# Design review of a minibinder against an Oceanospirillaceae 4-hydroxybenzoyl-CoA thioesterase

Target sequence: MPSALQTLQTPVLKDWIDYNDHLNDAYYLVIFTKATDTLQNHLGLTLEHIKNTGETLFTVESHLAYVQQIGVGEMVTVTSKILETDTKRMRIFHSMFNDQDELLATVEMLLICYNLESQKVTDFSLMMQQSLSLFASEYGPLTWPENAGKGIALKRA

Starting binder, 88 residues: MERIRREIAIISEIFRLILAGDYEEAKRLYNRELLKGDLSEAAQDILIIEFSAASAALQAGDPELARRQAAFFLSELREGLRRLEAQQ

A model of the two together, with the target as the first chain:
């Protein structure tokens, strides 16, 4: 079993590059946000489920780290881990790779369960609790990324 | 209107291939259409998200989820087109 779910695979599009012909730093996060949407779908928070129930996820915090540049037309792959959860939140970690399996960037995100109909933060539904439990059993044992939980600093311990 | 019909047709063909189990051809068409650069930003975004979701379901060994996602998405595209045509 893979230790992380592949959540996105896309070529770098022309509209995503900067004047140096490399992926613009803001568009790394755009790609990671798409990966979050894919992870939601995988967990059962599909368009159908959201339309029928209102249950969705909102991002409340993101920590992005850039490792390597990439140019237009090159393929990127994102893999995703769920690092921890509680009754209404999940902490996820995305890693972006080129087609040579070299790390390009990472993002750590805190997501919160939100219901669009009631307009409130809610606990995960039973469906979501079961999906999160299944994900943990299928993508374990979890190896935490080395930079998970680290802040921006000039000197790292 | 003509551009929107074309975009829906392209995206629909990719997802019909997923429903048929022709995942390699679906992926080839997906990459080709994205790299052409002719899709609107909205069409690109929706295509990337939905194709990646189906691909993730297949990678996880859940082809039924991938097919259900594709079928629902195709029905939403059809309904969206009907709404737009009724408004003109």
């Amino acid at each position: 079993m893979p230790s992380a779910l592949q959540t996105l695979q896309t070529p770098v599009l022309k509209d995503w590059i900067d004047y140096n012909d490399h992926l613009n730093d803001a568009y790394y996060l755009v790609i990671f946000t798409k990966a979050t949407d894919t992870l939601q779908n995988h967990l059962g928070l599909t368009l159908e489920h959201i339309k029928n129930t209102g249950e969705t996820l909102f991002t409340v915090e993101s920590h992005l780290a850039y490792v390597q540049q990439i140019g237009v037309g090159e393929m990127v792959t994102v893999t995703s881990k769920i690092l921890e959860t509680d009754t209404k939140r999940m902490r996820i970690f995305h890693s972006m790779f080129n087609d040579q399996d070299e790390l390009l960037a990472t993002v750590e995100m805190l997501l919160i369960c939100y219901n669009l109909e009631s307009q409130k933060v809610t606990d995960f539904s039973l469906m979501m609790q079961q999906s999160l439990s299944l994900f943990a059993s299928e993508y374990g044992p979890l190896t935490w990324p080395e930079n998970a939980g680290k802040g921006i600093a000039l000197k790292r311990a | 209107m003509e551009r929107i019909r074309r975009e829906i047709a392209i995206i629909s063909e990719i997802f019909r291939l997923i429903l048929a189990g022709d995942y390699e051809e679906a992926k080839r068409l997906y990459n080709r259409e994205l790299l052409k650069g002719d899709l609107s930003e909205a069409a690109q975004d929706i295509l990337i998200i939905e194709f990646s979701a189906a691909s993730a379901a297949l990678q996880a060994g859940d082809p039924e989820l991938a097919r259900r996602q594709a079928a629902f998405f195709l029905s939403e595209l059809r309904e969206g087109l009907r709404r737009l045509e009724a408004q003109q």

The site on this 4-hydroxybenzoyl-CoA thioesterase combined an N-terminal strand (Leu5 to Pro11), the nearby Leu13 and Trp16, and a helical face bearing Lys34, Asp37, Thr38 and Asn41. The starting binder laid helix 3 across both strand and helix. Its helix 2 met target Gln9, Pro11 and Leu13, while helix 4 reached target Leu47, Glu48 and Lys51. All structures and outcomes were computed rather than measured, with each effect drawn from comparing predicted interfaces.

Every replacement below refers to the binder. Each round was made on, and compared with, the parent sequence, meaning the best design up to that point.

Round 1. The variant carrying p.Ile48Met + p.Gln69Lys was judged neutral for predicted binding, so the parent sequence stood. In helix 3, Met48 kept the contacts Ile48 had made with target Trp16 and Lys34 but gave up Leu8. Lys69, in helix 4, only grazed target Asn41, much as the glutamine had. Other packing shifted around the site without a net benefit.

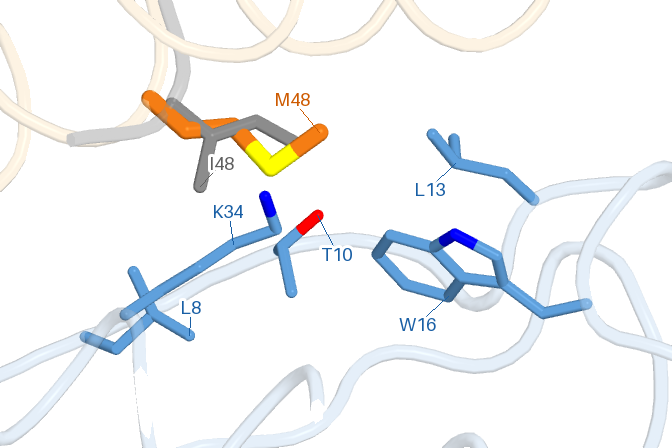
The p.Ile48Met replacement near target Leu8, Trp16 and Lys34, with the old side chain gray, the new one orange and target residues blue. Each close-up shows one of several predicted models, with close polar atoms joined by dashes; the description keeps to bonds found in a majority of the models.

Round 2. Introducing p.Ser52Asp likely made a far looser binder than the parent sequence, and it was dropped. Ser52, in helix 3, had rested against target Leu8 and Thr38, whereas the aspartate variant could not be placed reliably. Burying a carboxylate beside a leucine, with no compensating charge, was a plausible cause.

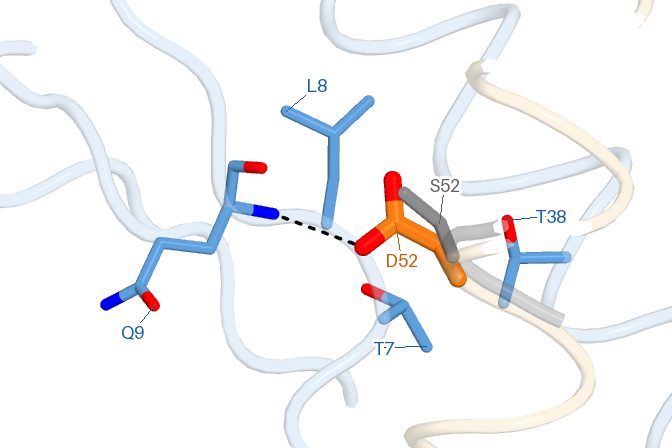
The p.Ser52Asp replacement near target Leu8, Gln9 and Thr38.

Round 3. Predicted affinity with p.Ala53Leu showed a steep decline, and the parent sequence was retained. Ala53 had sat against target Asn41, and the leucine variant yielded no dependable binding arrangement. The branched side chain was probably too large for this close approach of helix 3 to the target helix.

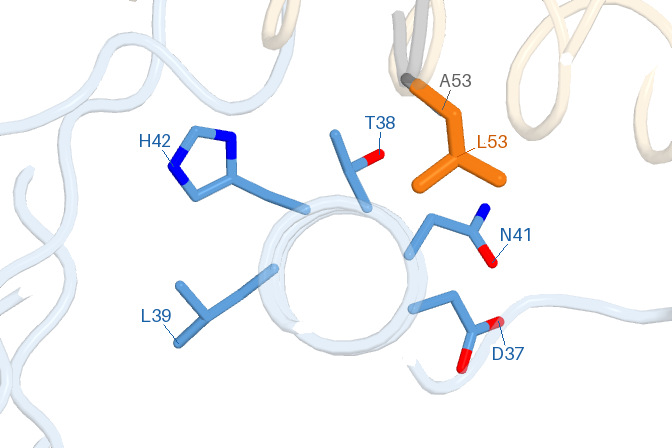
The p.Ala53Leu variant laid onto the earlier design's pose, near target Thr38, Asn41 and His42.

Round 4. Given p.Asp45Leu + p.Phe72Ala, the variant was expected to bind less well than the parent sequence and was set aside. Asp45 in helix 3 had formed a salt bridge with target Lys34, and Phe72 in helix 4 had covered target Leu47 and Glu48. With both the charge and the ring gone, the modelled complex became uncertain. Either loss could have been responsible.

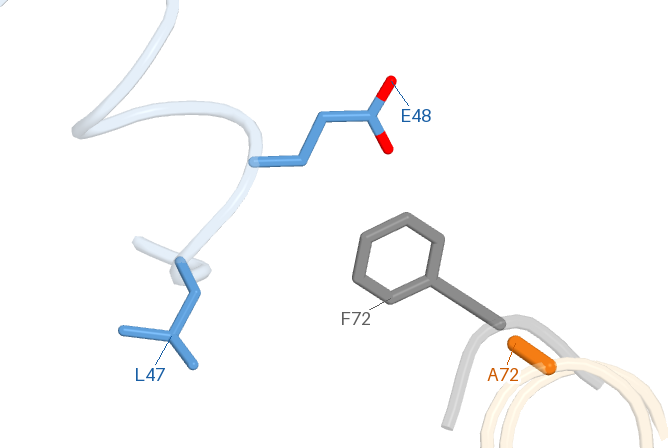
The p.Phe72Ala replacement near target Leu47 and Glu48.

Round 5. The verdict on p.Ala53Ser was a predicted gain, and this variant became the parent sequence. Serine added a hydrogen bond to target Asn41, which alanine had merely touched. A hydroxyl apparently suited the neighboring amide while taking up little extra room. Packing also grew at target Leu5, Thr10 and Gly73, although binder Glu76 lost its salt bridge to target Lys51 and binder Phe72 left target Leu47.

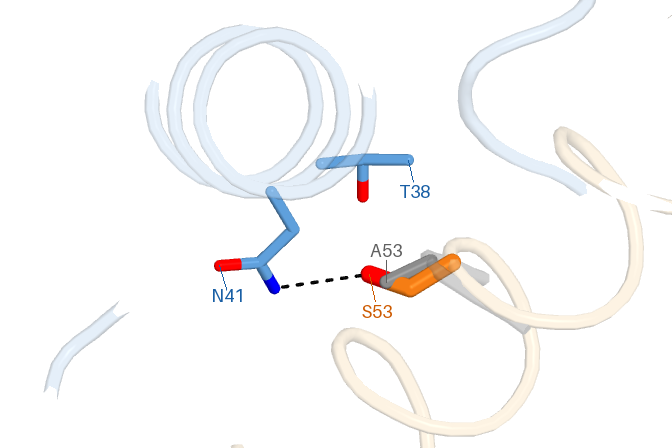
The p.Ala53Ser replacement near target Thr38 and Asn41.

Round 6. With p.Ile49Glu the binder was predicted to be looser, so it was not adopted. Ile49, in helix 3, had lain against target Lys34 and Asp37. Glutamate brought a negative charge close to that aspartate, probably causing repulsion. It did hydrogen bond to target Asn41, but binder Ser53 lost its own bond to that residue.

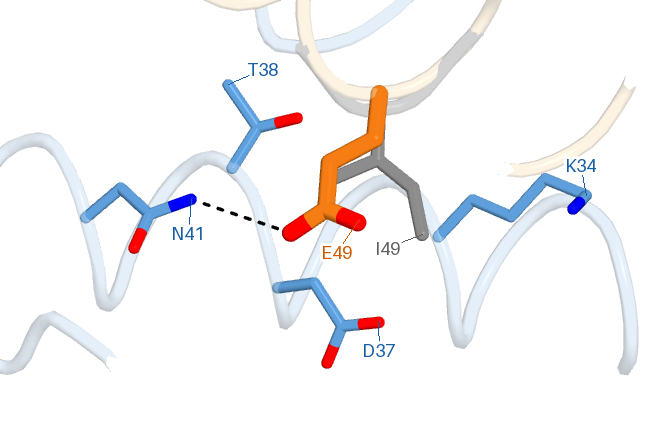
The p.Ile49Glu replacement near target Lys34, Asp37 and Asn41.

Round 7. Computed affinity improved with p.Ser52Asn, which was carried forward. Asn52 preserved the packing against target Leu8 and added a hydrogen bond to the backbone of target Gln9. Because asparagine is about the size of the aspartate tried in round 2, the contrast pointed to chemistry: a neutral amide can donate a hydrogen bond and is less costly to bury.

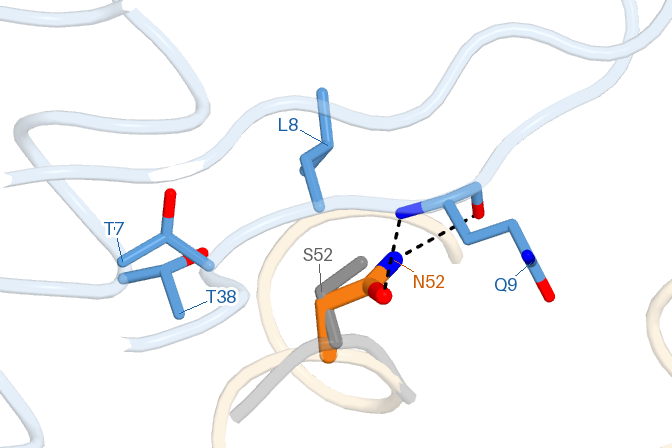
The p.Ser52Asn replacement near target Leu8 and Gln9.

Round 8. The p.Ser53Leu variant was expected to fall far short of the parent sequence in binding and was discarded. Leucine still touched target Asn41 but could not hydrogen bond to it, and binder Ile49 came away from target Lys34 and Asp37. Together with round 3, this suggested that bulk at position 53 pushed helix 3 out of place.

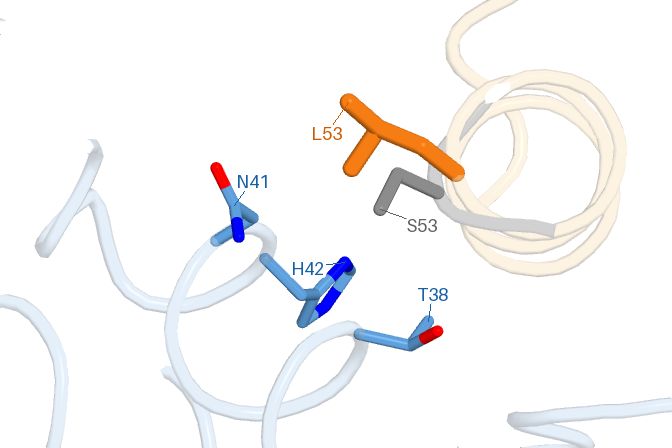
The p.Ser53Leu replacement near target Thr38, Asn41 and His42.

Round 9. The pair p.Lys36Glu + p.Ser53Ala was assessed as a predicted loss, leaving the parent sequence unchanged. Position 36, in helix 2, made no lasting target contact with either side chain. Ala53 stayed against target Asn41 without the hydrogen bond. Round 5 made this reversion the likelier cause, though an effect of the charge reversal could not be excluded.

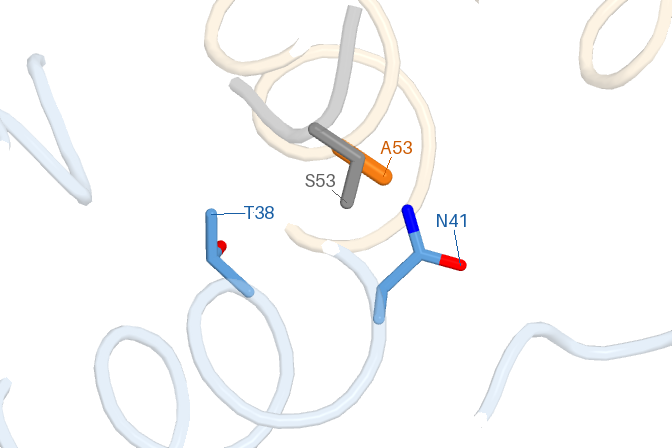
The p.Ser53Ala replacement near target Thr38 and Asn41.

Round 10. Making p.Tyr30Glu likely loosened binding, and the tyrosine was kept. From helix 2, Tyr30 had hydrogen bonded to the backbone of target Gln9. Glu30 found no stable partner, presumably because it was shorter and lacked a donor group. Binder Lys27 switched from the Gln9 side chain to its backbone, which evidently did not compensate.

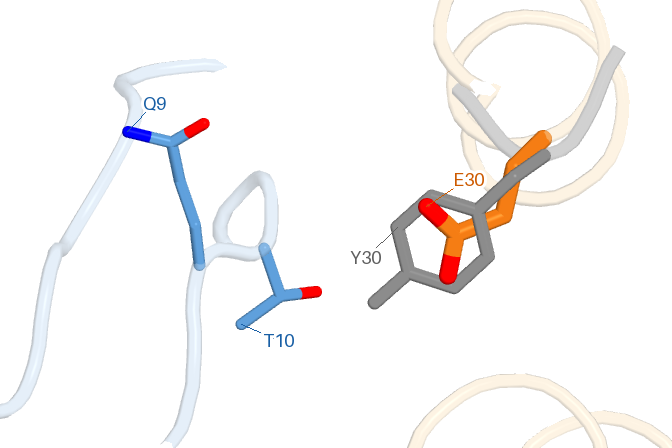
The p.Tyr30Glu replacement near target Gln9 and Thr10.

Round 11. For p.Ile49Val + p.Gln69His, predicted affinity rose, and both replacements entered the parent sequence. Val49 held the same contacts with target Lys34 and Asp37 using a smaller, still uncharged side chain. His69 packed against target Asn41, which glutamine had only brushed. The ring may have filled that edge better, but neither replacement was tested alone.

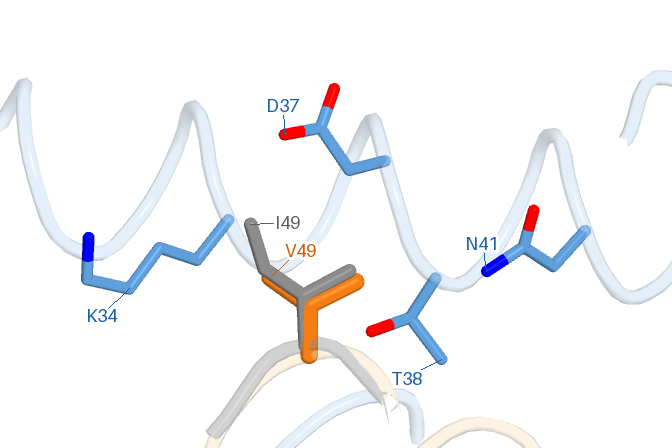
The p.Ile49Val replacement near target Lys34 and Asp37.

Round 12. Given p.Leu35Arg + p.Gln59Asn, the variant was expected to bind about as well as the parent sequence, which stayed in place. In helix 2, Arg35 kept contact with target Pro11 and traded packing on target Gly73 for a hydrogen bond to its backbone. In helix 3, Asn59 retained the bond to the target Gln6 backbone but lost packing on Leu5 and Gln6. Binder Gln44 gained a hydrogen bond to target Asp15, yet the exchanges seemed to balance out.

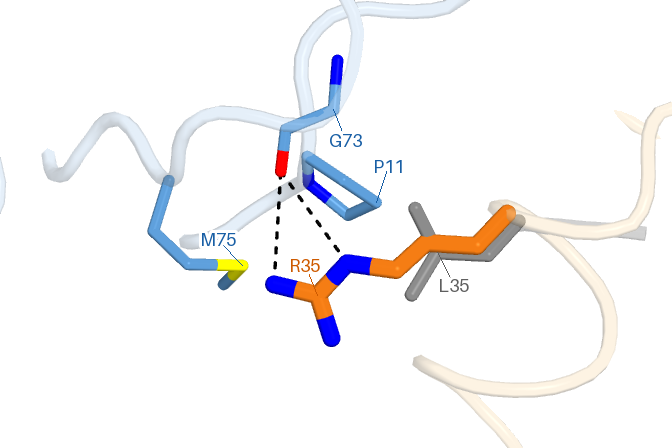
The p.Leu35Arg replacement near target Pro11, Gly73 and Met75.

Round 13. The predicted effect of p.Asn31Ile + p.Glu41Ile was neutral, and neither was retained. Ile31, in helix 2, packed on target Met75, which asparagine had scarcely reached, while binder Leu35 lost target Gly73. Binder position 41, in helix 3, went from no sustained contact to a glancing one with target Asp15.

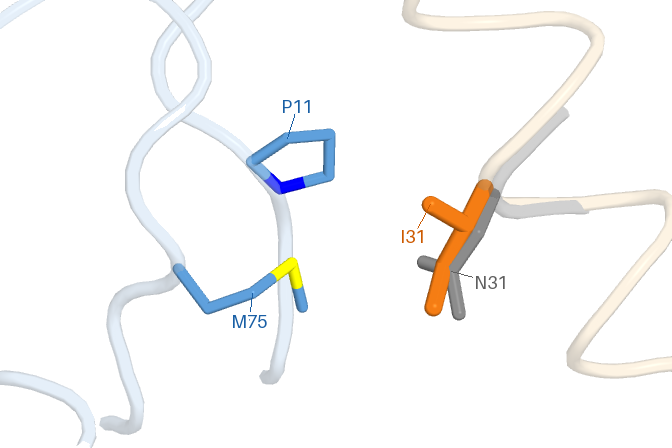
The p.Asn31Ile replacement near target Pro11 and Met75.

Round 14. Alone, p.Asn31Ile likely made the binder neither tighter nor looser, and the parent sequence stood. The contact with target Met75 again appeared as binder Leu35 left target Gly73. Isoleucine was a reasonable partner for methionine, but it seemed only to relocate packing at this edge.

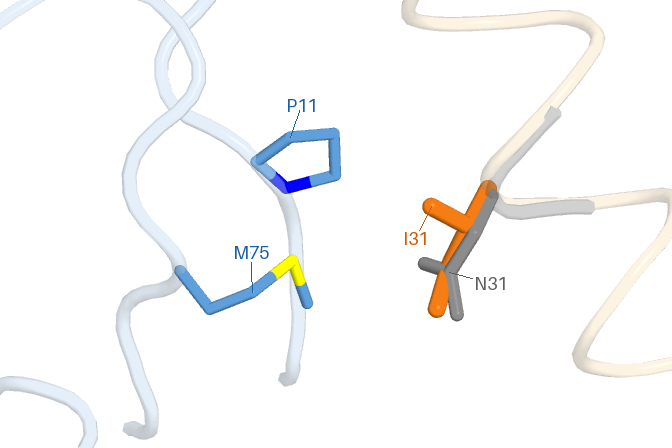
The p.Asn31Ile replacement beside target Pro11 and Met75.

Round 15. Modelled affinity declined sharply with p.Ser53Ala + p.Gln59Arg, and the variant was dropped. Ala53 forfeited the hydrogen bond to target Asn41. Arg59 still touched target Gln6 but lost both the bond to its backbone and the packing on target Leu5, from which binder Ala56 also withdrew. Restored helix 4 contacts with target Leu47 and Lys51 did not make up the difference. The drop exceeded that of round 9, hinting that arginine added to the cost, although it was not isolated.

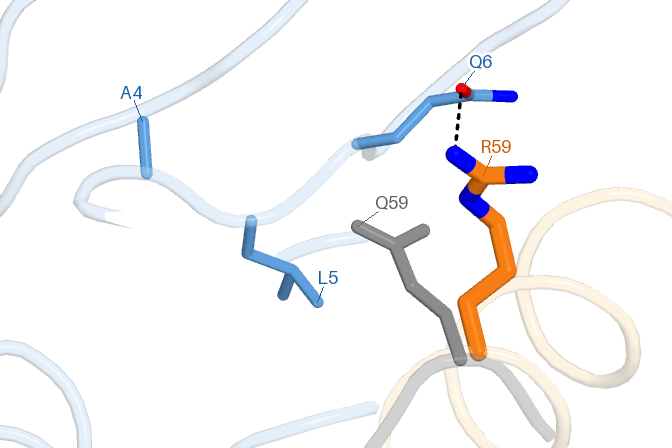
The p.Gln59Arg replacement near target Leu5 and Gln6.

Round 16. With p.Gln59Asn alone, the variant was expected to roughly equal the parent sequence in binding and was not taken forward. The shorter amide lost target Leu5 but kept both the packing on target Gln6 and the hydrogen bond to its backbone. That suggested the Gln6 interaction mattered more at this position than reaching the leucine.

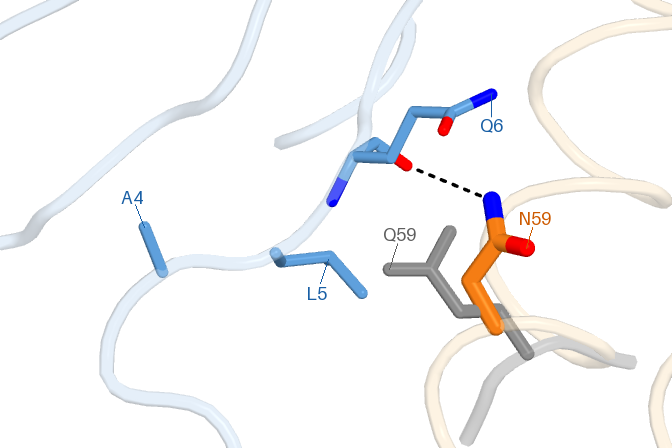
The p.Gln59Asn replacement beside target Leu5 and Gln6.

The best design overall came from round 11 and carried p.Ile49Val + p.Ser52Asn + p.Ala53Ser + p.Gln69His. It was predicted to bind far better than the starting design, with a confidently modelled interface.

Final binder sequence: MERIRREIAIISEIFRLILAGDYEEAKRLYNRELLKGDLSEAAQDILIVEFNSASAALQAGDPELARRHAAFFLSELREGLRRLEAQQ

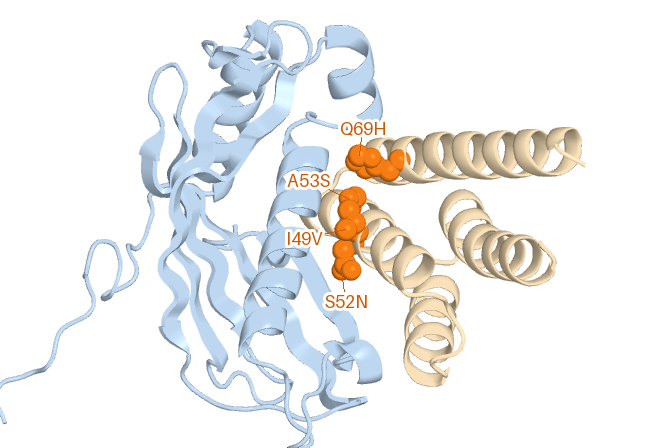
The whole final complex, with the target pale blue, the binder pale orange and the side chains that differ from the start as orange spheres.

For this target, the predictions favored a close-fitting helix 3 with small polar groups at its center: serine at binder position 53 to bond with target Asn41, and a neutral amide at 52 to reach the target Gln9 backbone. Further along the strand, they favored binder Tyr30 against the Gln9 backbone and accepted either glutamine or asparagine at 59 against the Gln6 backbone. Binder position 49 suited an uncharged, aliphatic side chain beside target Asp37, with valine favored in combination with His69 against target Asn41.

The best model also kept hydrophobic binder residues at 34, 35 and 48 over target Leu8, Pro11, Leu13 and Trp16. Binder Asp45, paired with target Lys34, and binder Phe72, against target Glu48, appeared worth preserving, though they were only removed together. The predictions argued against leucine-sized bulk at binder position 53, acidic side chains at 30, 49 or 52, and, less certainly, arginine at 59. New contacts from positions 31 and 35 at the rim brought no predicted advantage.